Biochemist: Let's start with the surface being covered. The target is the ribosomal subunit interface protein from the Parcubacteria group, perhaps just one domain of it. What does the antibody sit on?

Structural biologist: A mostly oily patch with polar and charged edges. Target residues N9 to T13 lie on one side, L43 to Y54 run through the middle, and E74 to M77 close the other side. Numbering is sequential along each chain. Every structure and every ranking we discuss is a computed prediction; nothing has been measured.

Biochemist: Here are the sequences we need.
Target: MRINIKATNFELTAAIKSHVEEKFGALDKYFDNIQGVDVELGLITKGQQKGEIYFCEANVSVPKKLIRFRKEYEDMMKAINDVKKGIQNEIQKYKEMLRS
Starting antibody, heavy chain then light chain: VH: QVQLVQSGGEVKKPGASVKVSCKASGYTKTYRFRSWVRQAPGQGLEWMGWIEFELEIVNYEQKFQGRVTMTTDTSTGTAYMELRSLTSDDTAVYYCARGRGGKGNPGSIAVLSVWGQGTTVTVSS VL: DIQLTQSPDSLAVSLGERATINCKSSQSLLDSDSGENYLAWYQQKPGQPPKLLIYWASKRNSGVPDRFSGSGSGTDFTLTISSLQAEDVAVYYCQQLDIIKPTFGGGTKVDIK

In silico complex, binder last:
């Protein structure tokens, strides 16, 4: 499974890259036909008031569908974790749709 | 009350590097960002970039991209800014500053409420 | 990039009189979601670091005297010193608060006439 990472308006660190790869690499245990994972991380000026200046967005390619999930948080690691959890839940819904 | 204490002034030759330290007297996770701003003699304020302390997420002004490195040491509450390939145009006072952002005290990391005393860097041949 | 233009470059004001400093932005600084304007004002005295006066265009920072006020919205902003004191002689800077590239105005020097 190939994971592509894009960082917007900041420099991607090794720690963040490793965390993304670990979290989204684990998606294989929930669905064995993932065709690709694209993760974007970035900064948000509009989030300053609430302290939610980071975003994570994942686009996961599966047969006949692009599953997208995005979160904005004050902590980059929490954003990554929550987006992975959101994608995991969307994969489960997709699998249930295939069985109906 | 948090104070930012910077390292002492330095005289450098063209082509050298300088590394300025900025230690917080009361570092907490609530105030996780440090900005660096410089001021050439008789000139205005120039933003250089900021760093998120724990993760070392950096955002550099394009002018300094490739010449600047910002780092942190969380065990001492110290931020560092290193500027390489110095020229006489880099002669300035270098400030570190902290924003009002953070959990439980929302605001902007760009709003610089606490400033270090400044570090004078003179680049001369 | 957002450019800030301060005017005037310098002004002289009699003690106890009103000083008015303008800052114009090349782009709107109004965040429509929050209704806040992303602008700050700083005071800098010779040999000292800048001191935050006003944030979010109009909110006075803790410990800043009541004679300092900020106003304006969108692209046009004003710092007002209602009754100039001797200790207010300084250079004043506006700053726009985009965290991706925050920038400062060129400064306005305030002197006593």
């Amino acid at each position: 499974m190939r994971i592509n990472i894009k960082a917007t308006n900041f420099e991607l660190t090794a720690a963040i890259k490793s965390h993304v790869e670990e979290k989204f690499g684990a998606l294989d245990k929930y669905f064995d036909n993932i065709q690709g994972v694209d993760v974007e991380l970035g900064l948000i000026t509009k989030g300053q008031q609430k302290g939610e200046i980071y975003f994570c967005e994942a686009n996961v390619s599966v047969p006949k569908k692009l599953i997208r999930f995005r979160k904005e948080y004050e902590d980059m690691m929490k954003a990554i974790n929550d987006v992975k959890k959101g994608i995991q839940n969307e994969i489960q819904k997709y699998k249930e749709m295939l069985r109906s | 009350q948090v104070q930012l204490v910077q390292s002492g002034g330095e005289v450098k030759k063209p082509g050298a590097s300088v590394k300025v330290s900025c230690k917080a007297s009361g570092y907490t996770k609530t105030y996780r960002f440090r900005s660096w701003v410089r001021q050439a003699p008789g000139q205005g304020l120039e933003w250089m970039g900021w760093i998120e302390f724990e993760l070392e997420i950096v955002n550099y002004e394009q002018k300094f991209q490739g010449r600047v490195t910002m780092t942190t040491d969380t065990s001492t509450g110290t931020a560092y800014m290193e500027l390489r390939s110095l020229t006489s145009d880099d002669t300035a006072v270098y400030y570190c500053a902290r924003g009002r952002g953070g959990k439980g005290n929302p605001g902007s990391i760009a709003v610089l409420s606490v400033w270090g005393q400044g570090t004078t860097v003179t680049v001369s041949s | 990039d957002i450019q800030l233009t301060q005017s005037p470059d310098s002004l002289a004001v009699s003690l106890g009189e009103r000083a008015t400093i303008n800052c114009k932005s090349s782009q709107s600084l109004l965040d429509s979601d929050s209704g806040e304007n992303y602008l700050a004002w700083y005071q800098q005295k010779p040999g000292q670091p800048p001191k935050l006066l006003i944030y979010w265009a109009s909110k006075r920072n803790s410990g800043v005297p009541d004679r300092f006020s900020g106003s304006g919205s969108g692209t046009d902003f004003t710092l007002t010193i209602s009754s100039l004191q001797a200790e207010d002689v300084a250079v004043y800077y506006c700053q726009q608060l985009d965290i991706i590239k925050p920038t400062f105005g060129g400064g306005t020097k305030v002197d006593i006439k």

Biochemist: That antibody is our first parent. Trial 1 is heavy-chain V58I, in CDR-H2. What does one extra carbon do?

Structural biologist: Predicted affinity is essentially unchanged, so the parent stays. V58 shares a backbone-to-backbone hydrogen bond with target E11. I58 loses it and only grazes F10 and E11, while heavy-chain Y60 and Q65 pick up contacts with E11. Those gains may offset the loss.

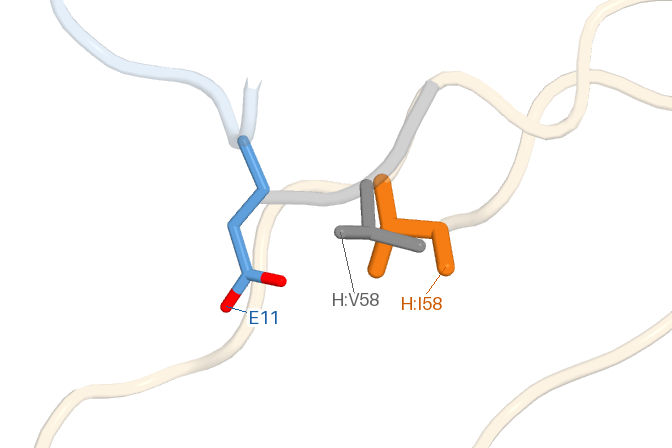
Heavy-chain V58I near target E11, with the old side chain gray, the new one orange and the target blue. The close-ups each come from a single predicted structure, whose polar contacts are dashed; the discussion ignores those that don't recur across predictions.

Biochemist: Trial 2 is heavy-chain G107T, in CDR-H3. Is there room for a side chain?

Structural biologist: This one comes out behind in the prediction, and the parent is kept. G107 lies lightly against Q48 and Q49; T107 has no lasting contact. Light-chain E36, Y38 and L97 also lose their contacts with Q49, T45 and Q48, and new ones from light-chain D31 and I100 don't make up for it. Probably the added bulk is unwelcome where glycine fits closely.

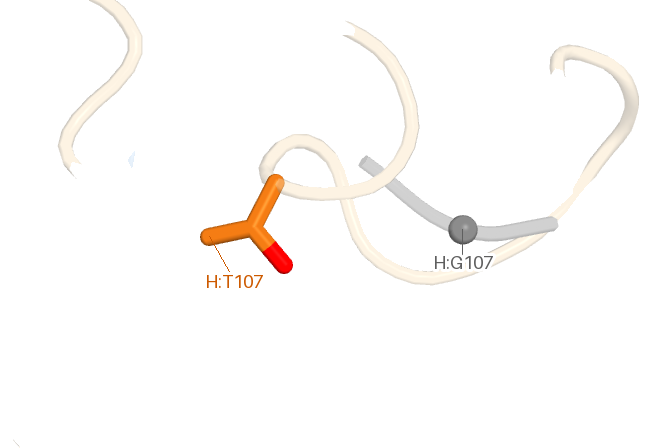
Heavy-chain G107T, with the old binder laid onto the new pose; no target residue is close enough to be drawn.

Biochemist: Trial 3 moves one residue along, to heavy-chain S108G. Does the serine matter?

Structural biologist: Apparently not much: predicted affinity holds level and the parent doesn't change. S108 hydrogen-bonds to Q48 and rests against it, whereas G108 merely brushes it. The serine's polar contact seems to be worth little here.

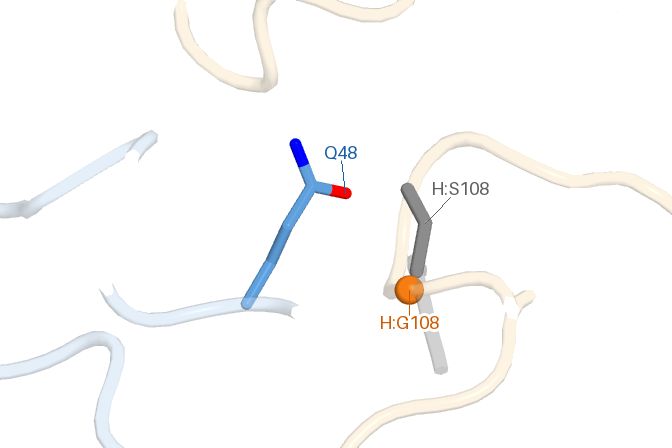
Heavy-chain S108G beside target Q48.

Biochemist: Trial 4 is heavy-chain K103R, also in CDR-H3.

Structural biologist: No real difference in the prediction, so we keep the parent. Neither K103 nor R103 holds a steady contact with the target. One positive charge replaces another, away from the interface, so a flat result is unsurprising.

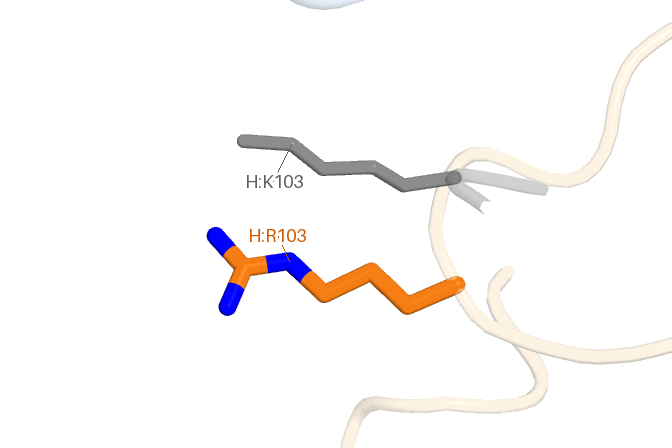
Heavy-chain K103R, with the old binder laid onto the new pose; no target residue is close enough to be drawn.

Biochemist: Trial 5 reverses a charge in CDR-L1: light-chain E36K.

Structural biologist: Predicted affinity stays about where it was, and so does the parent. E36 lies against Q49; K36 hardly meets it. Light-chain W56 lets go of Q49 too, but Y38 gains a hydrogen bond to it. Since Q49 is uncharged, the sign of the charge may matter little.

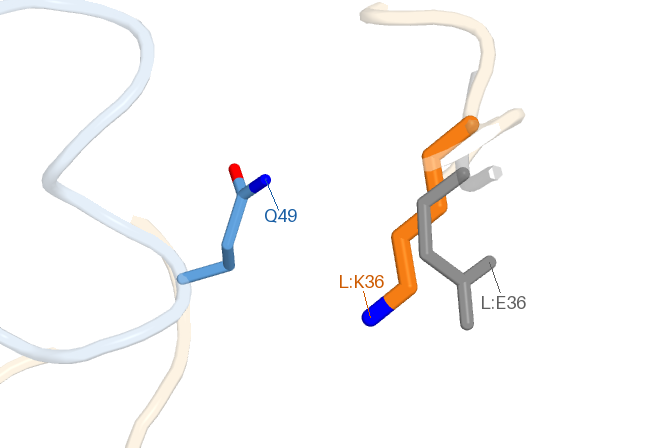
Light-chain E36K beside target Q49.

Biochemist: Trial 6 returns to heavy-chain 108, this time with S108P.

Structural biologist: Predicted affinity falls, and the parent remains. P108 has no steady contact in place of the serine's bond to Q48. Glycine gave up that bond at no cost, so its loss alone is a poor explanation. Contacts also vanish from heavy-chain R32 to E74 and from light-chain Y38 and D98 to T45. Proline's rigidity may disturb the loop.

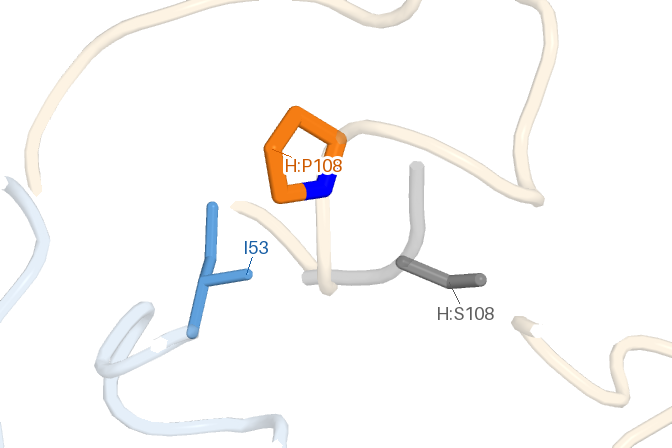
Heavy-chain S108P near target I53, with the old binder laid onto the new pose.

Biochemist: Trial 7 is light-chain D33Q, in CDR-L1. An acid is swapped for a longer, neutral side chain.

Structural biologist: The two rank about equally, so the parent carries on. D33 sits at the margin of K46, and Q33 makes no steady contact. So slight a contact probably had little to lose.

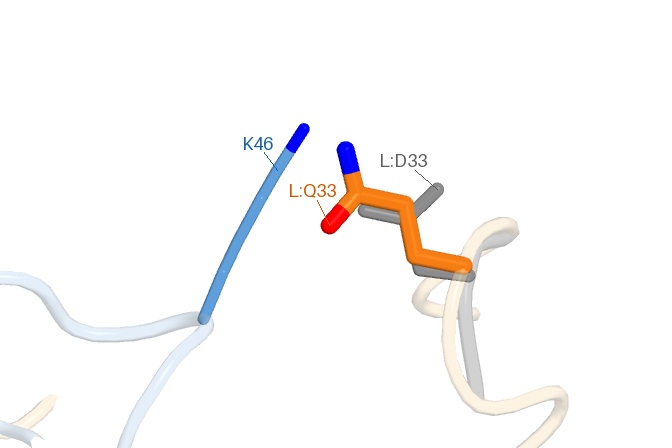
Light-chain D33Q near target K46.

Biochemist: Trial 8 is light-chain D31N, in the same loop. It also removes a negative charge near K46.

Structural biologist: Here there's a predicted gain, and D31N becomes part of the new parent. D31 only skims K46. The N31 side chain hydrogen-bonds to K46's backbone and packs against the residue. Light-chain D98 now packs on T45 as Y38 leaves it. A neutral amide seems to suit this spot, even beside a lysine.

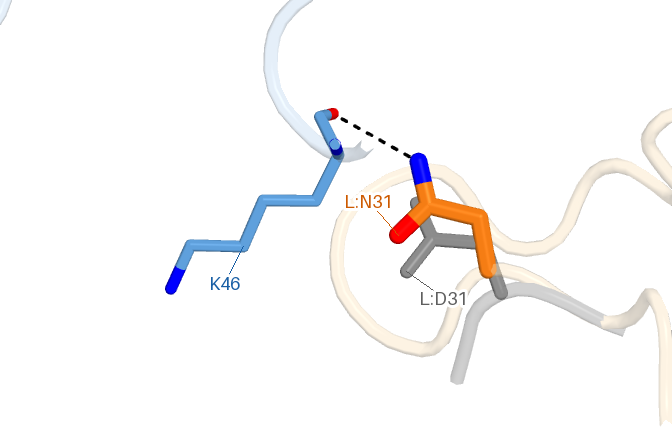
Light-chain D31N beside target K46.

Biochemist: Trial 9 brings heavy-chain V58I back, now on the parent with N31.

Structural biologist: This time it comes out behind in the prediction, and V58 stays. V58 packs on E11, while I58 finds no steady contact. Unlike in trial 1, no neighbor gains a contact to compensate, which may be why the same replacement fares worse.

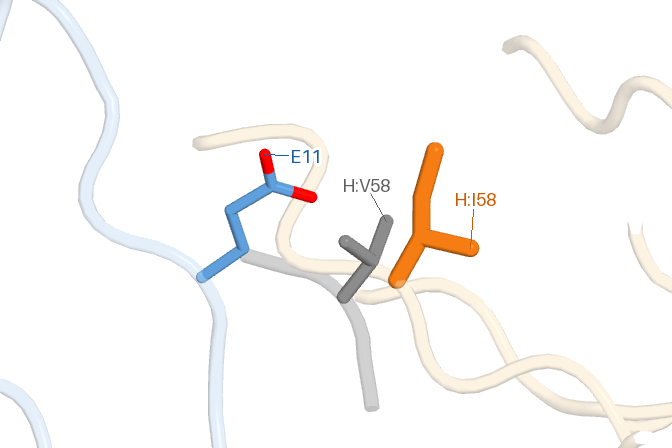
Heavy-chain V58I near target E11, on the parent carrying light-chain N31.

Biochemist: Trial 10 is heavy-chain L55Y, in CDR-H2. Can an aromatic ring replace leucine?

Structural biologist: It can: predicted affinity rises, and Y55 joins N31 in the parent. Both side chains pack on M77, but tyrosine offers a broader, aromatic face, a likely advantage against methionine. The heavy-chain H3 loop also shifts its contacts: P106 now reaches I53 and the backbone of G107 bonds to Q48, while S108 and I109 let go. We can't say how much each change contributes.

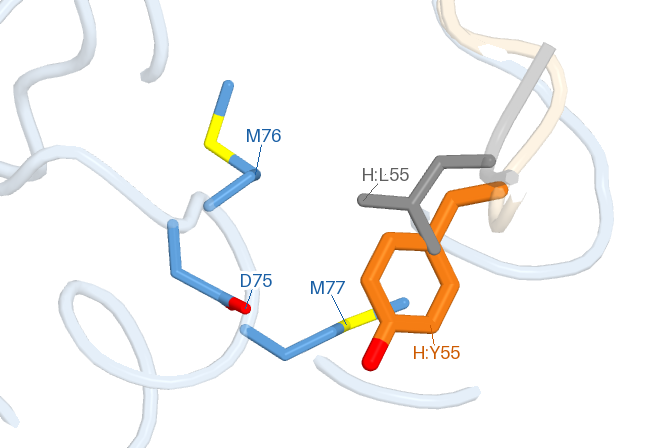
Heavy-chain L55Y near target D75, M76 and M77.

Biochemist: Trial 11 is light-chain I99P, in CDR-L3.

Structural biologist: That brings a large predicted loss, so I99 is retained. I99 packs on L43, T45, Q48 and I53, and its backbone hydrogen-bonds to Q48. P99 keeps only the packing on T45 and Q48. Three heavy-chain contacts go as well, from I57, N59 and P106. Proline probably fails twice, with less oily reach and a backbone less able to hydrogen-bond.

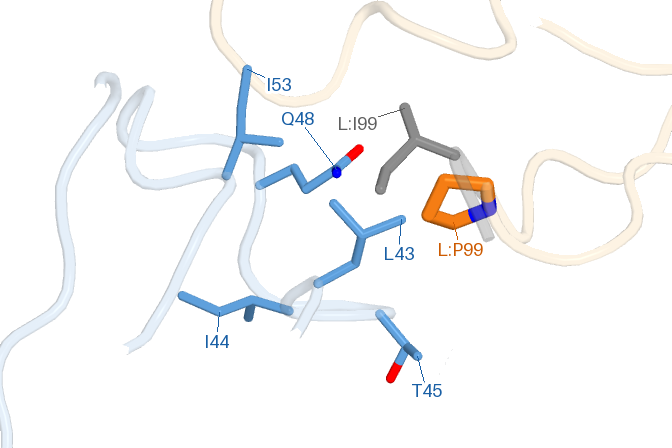
Light-chain I99P among target L43, I44, T45, Q48 and I53.

Biochemist: Trial 12 stays in that loop with light-chain L97S.

Structural biologist: Predicted affinity is much lower, and the parent keeps L97. The backbone of L97 hydrogen-bonds to Q48; S97 just touches it. Bonds from heavy-chain G107 to Q48 and light-chain Y38 to Q49 disappear too, as does I99's packing on L43. Leucine's side chain isn't listed as touching the target, so perhaps its oily bulk helps hold the loop in place.

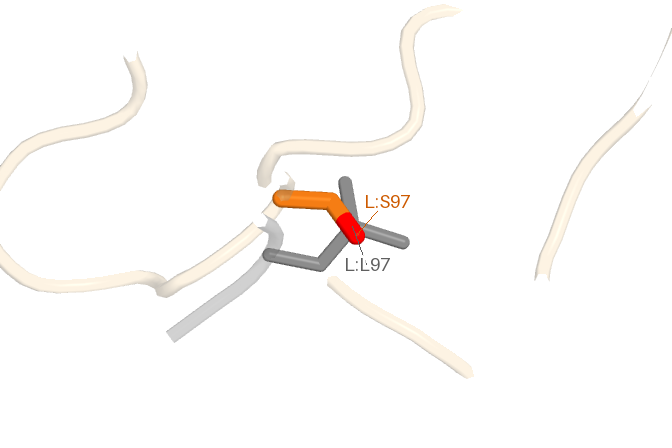
Light-chain L97S; no target residue is close enough to be drawn.

Biochemist: Trial 13 is heavy-chain V58I once more, with both N31 and Y55 in the parent.

Structural biologist: Now it comes out ahead in the prediction, and I58 enters the parent. The backbone bond with E11 survives, though V58's packing on E11 doesn't. Heavy-chain Q65 gains a hydrogen bond to E11, while I57 loses I16. Across the three tests, isoleucine does best when that backbone bond is kept, so its value seems to depend on its surroundings.

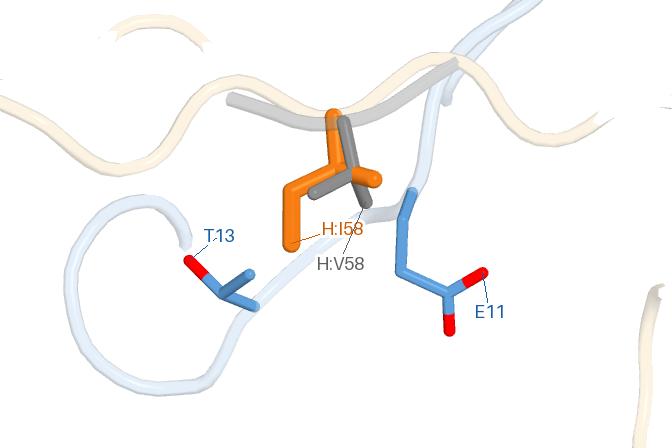
Heavy-chain V58I near target E11 and T13, on the parent carrying light-chain N31 and heavy-chain Y55.

Biochemist: Trial 14 is heavy-chain P106N, in CDR-H3.

Structural biologist: Predicted affinity barely moves, and the parent stands. P106 packs on G51, I53 and E74. N106 still packs on G51 and I53, and its side chain adds hydrogen bonds to the backbones of G51 and E74. Polar bonds may be standing in for lost oily contact.

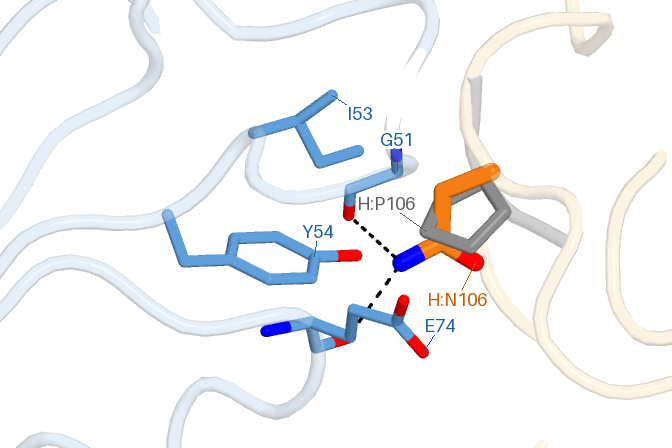
Heavy-chain P106N near target G51, I53, Y54 and E74.

Biochemist: Trial 15 trims the same residue: heavy-chain P106A.

Structural biologist: There's a predicted loss, so P106 remains. A106 has no steady contact with G51, I53 or E74. Heavy-chain G107 and light-chain S34 and Y38 also lose contacts with Q48 or Q49. Alanine is probably too small to fill the space, and it lacks asparagine's polar group.

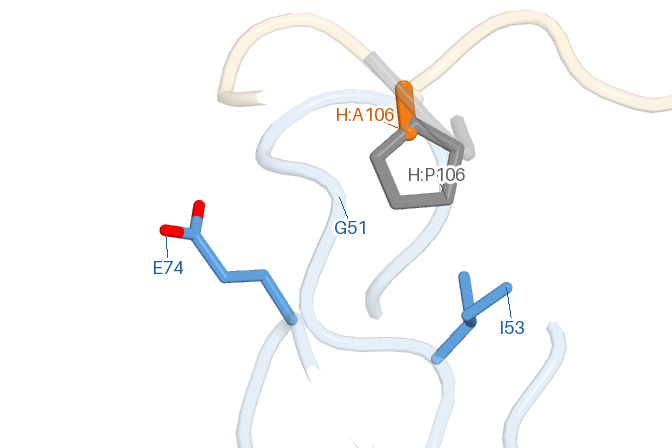
Heavy-chain P106A near target G51, I53 and E74.

Biochemist: Trial 16 is heavy-chain R32T, in CDR-H1, facing the acidic pair E74 and D75.

Structural biologist: Predicted affinity drops, and the parent keeps its arginine. R32 forms a salt bridge with D75; T32 makes no steady contact. The loss of positive charge beside two acids is the likely reason, though P106 and light-chain I99 also lose packing.

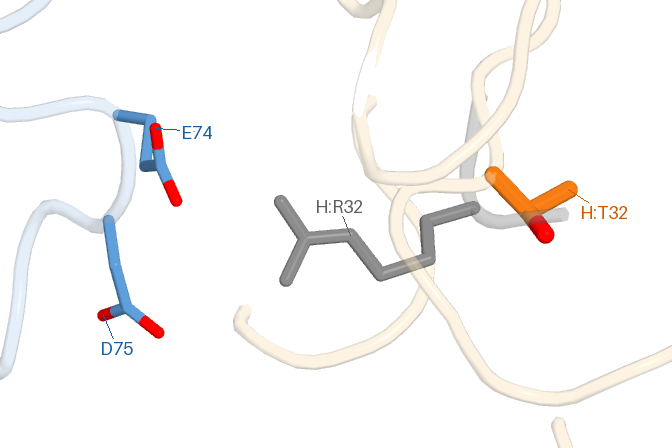
Heavy-chain R32T near target E74 and D75.

Biochemist: Trial 17 is heavy-chain N59D, in CDR-H2. The size hardly changes, but a negative charge arrives.

Structural biologist: It falls far behind in the prediction, and N59 stays. N59 packs on L43. For D59 the model offers no placement reliable enough to read contacts from. A charge beside oily L43, with acidic E11 nearby, is a plausible cause, but the contacts can't confirm it.

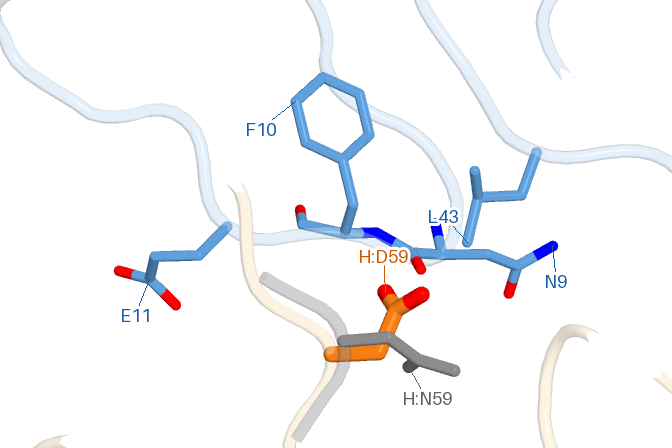
Heavy-chain N59D near target N9, F10, E11 and L43, with the variant laid onto the earlier design's pose.

Biochemist: Trial 18 is light-chain Y38L, in CDR-L1.

Structural biologist: Predicted affinity is much the same, and the parent is unchanged. Y38 packs on Q48, and its side chain hydrogen-bonds to the backbone of Q49. L38 only skirts both. The contacts don't explain why losing them costs so little.

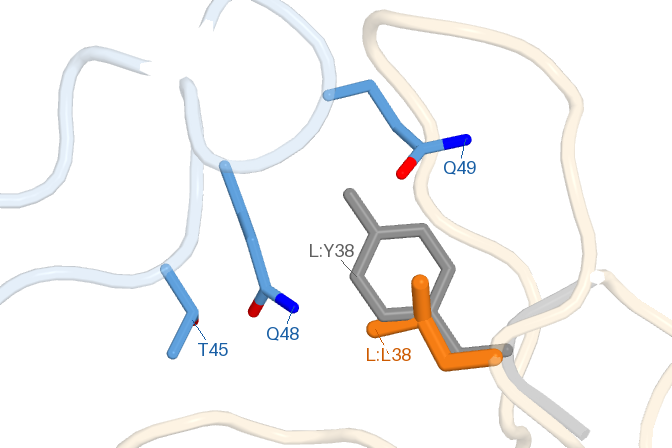
Light-chain Y38L near target T45, Q48 and Q49.

Biochemist: So which design ranks best overall?

Structural biologist: The parent with light-chain D31N and heavy-chain L55Y and V58I. Its predicted affinity is far higher than the starting antibody's.
Best design, heavy chain then light chain: VH: QVQLVQSGGEVKKPGASVKVSCKASGYTKTYRFRSWVRQAPGQGLEWMGWIEFEYEIINYEQKFQGRVTMTTDTSTGTAYMELRSLTSDDTAVYYCARGRGGKGNPGSIAVLSVWGQGTTVTVSS VL: DIQLTQSPDSLAVSLGERATINCKSSQSLLNSDSGENYLAWYQQKPGQPPKLLIYWASKRNSGVPDRFSGSGSGTDFTLTISSLQAEDVAVYYCQQLDIIKPTFGGGTKVDIK

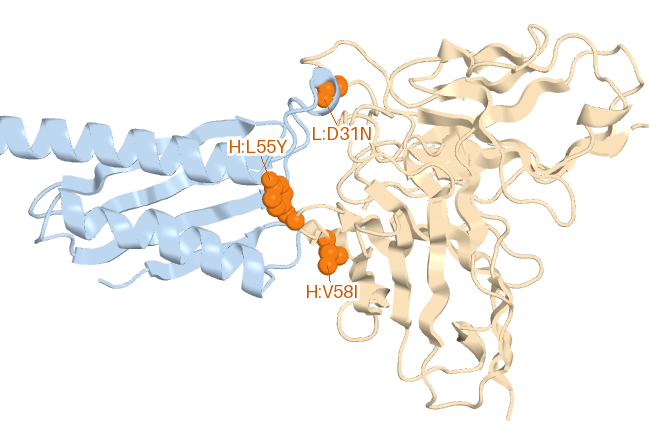
The whole final complex, target pale blue and binder pale orange, with side chains that differ from the start as orange spheres.

Biochemist: What does this target want from a binder?

Structural biologist: The predictions favor a broad aromatic at heavy-chain 55 against M77, and a positive charge at heavy-chain 32 facing E74 and D75. Heavy-chain 106 needs enough size or polarity to engage G51 and I53: proline and asparagine serve, alanine doesn't. On the light chain, asparagine at 31 suits K46, while leucine at 97 and isoleucine at 99 support the contacts around L43 and Q48.

Biochemist: And what should be avoided?

Structural biologist: Proline at light-chain 99 or heavy-chain 108, bulk at heavy-chain 107, and a negative charge at heavy-chain 59. Heavy-chain 58 calls for care, since isoleucine helps only in the right setting, with its backbone bond to E11 intact. Heavy-chain 103 and light-chain 33, 36 and 38 tolerated the one replacement each received, so they look like freer positions. Most of these lessons rest on one or two replacements, and neighboring contacts often shifted too, so treat them as predictions to test.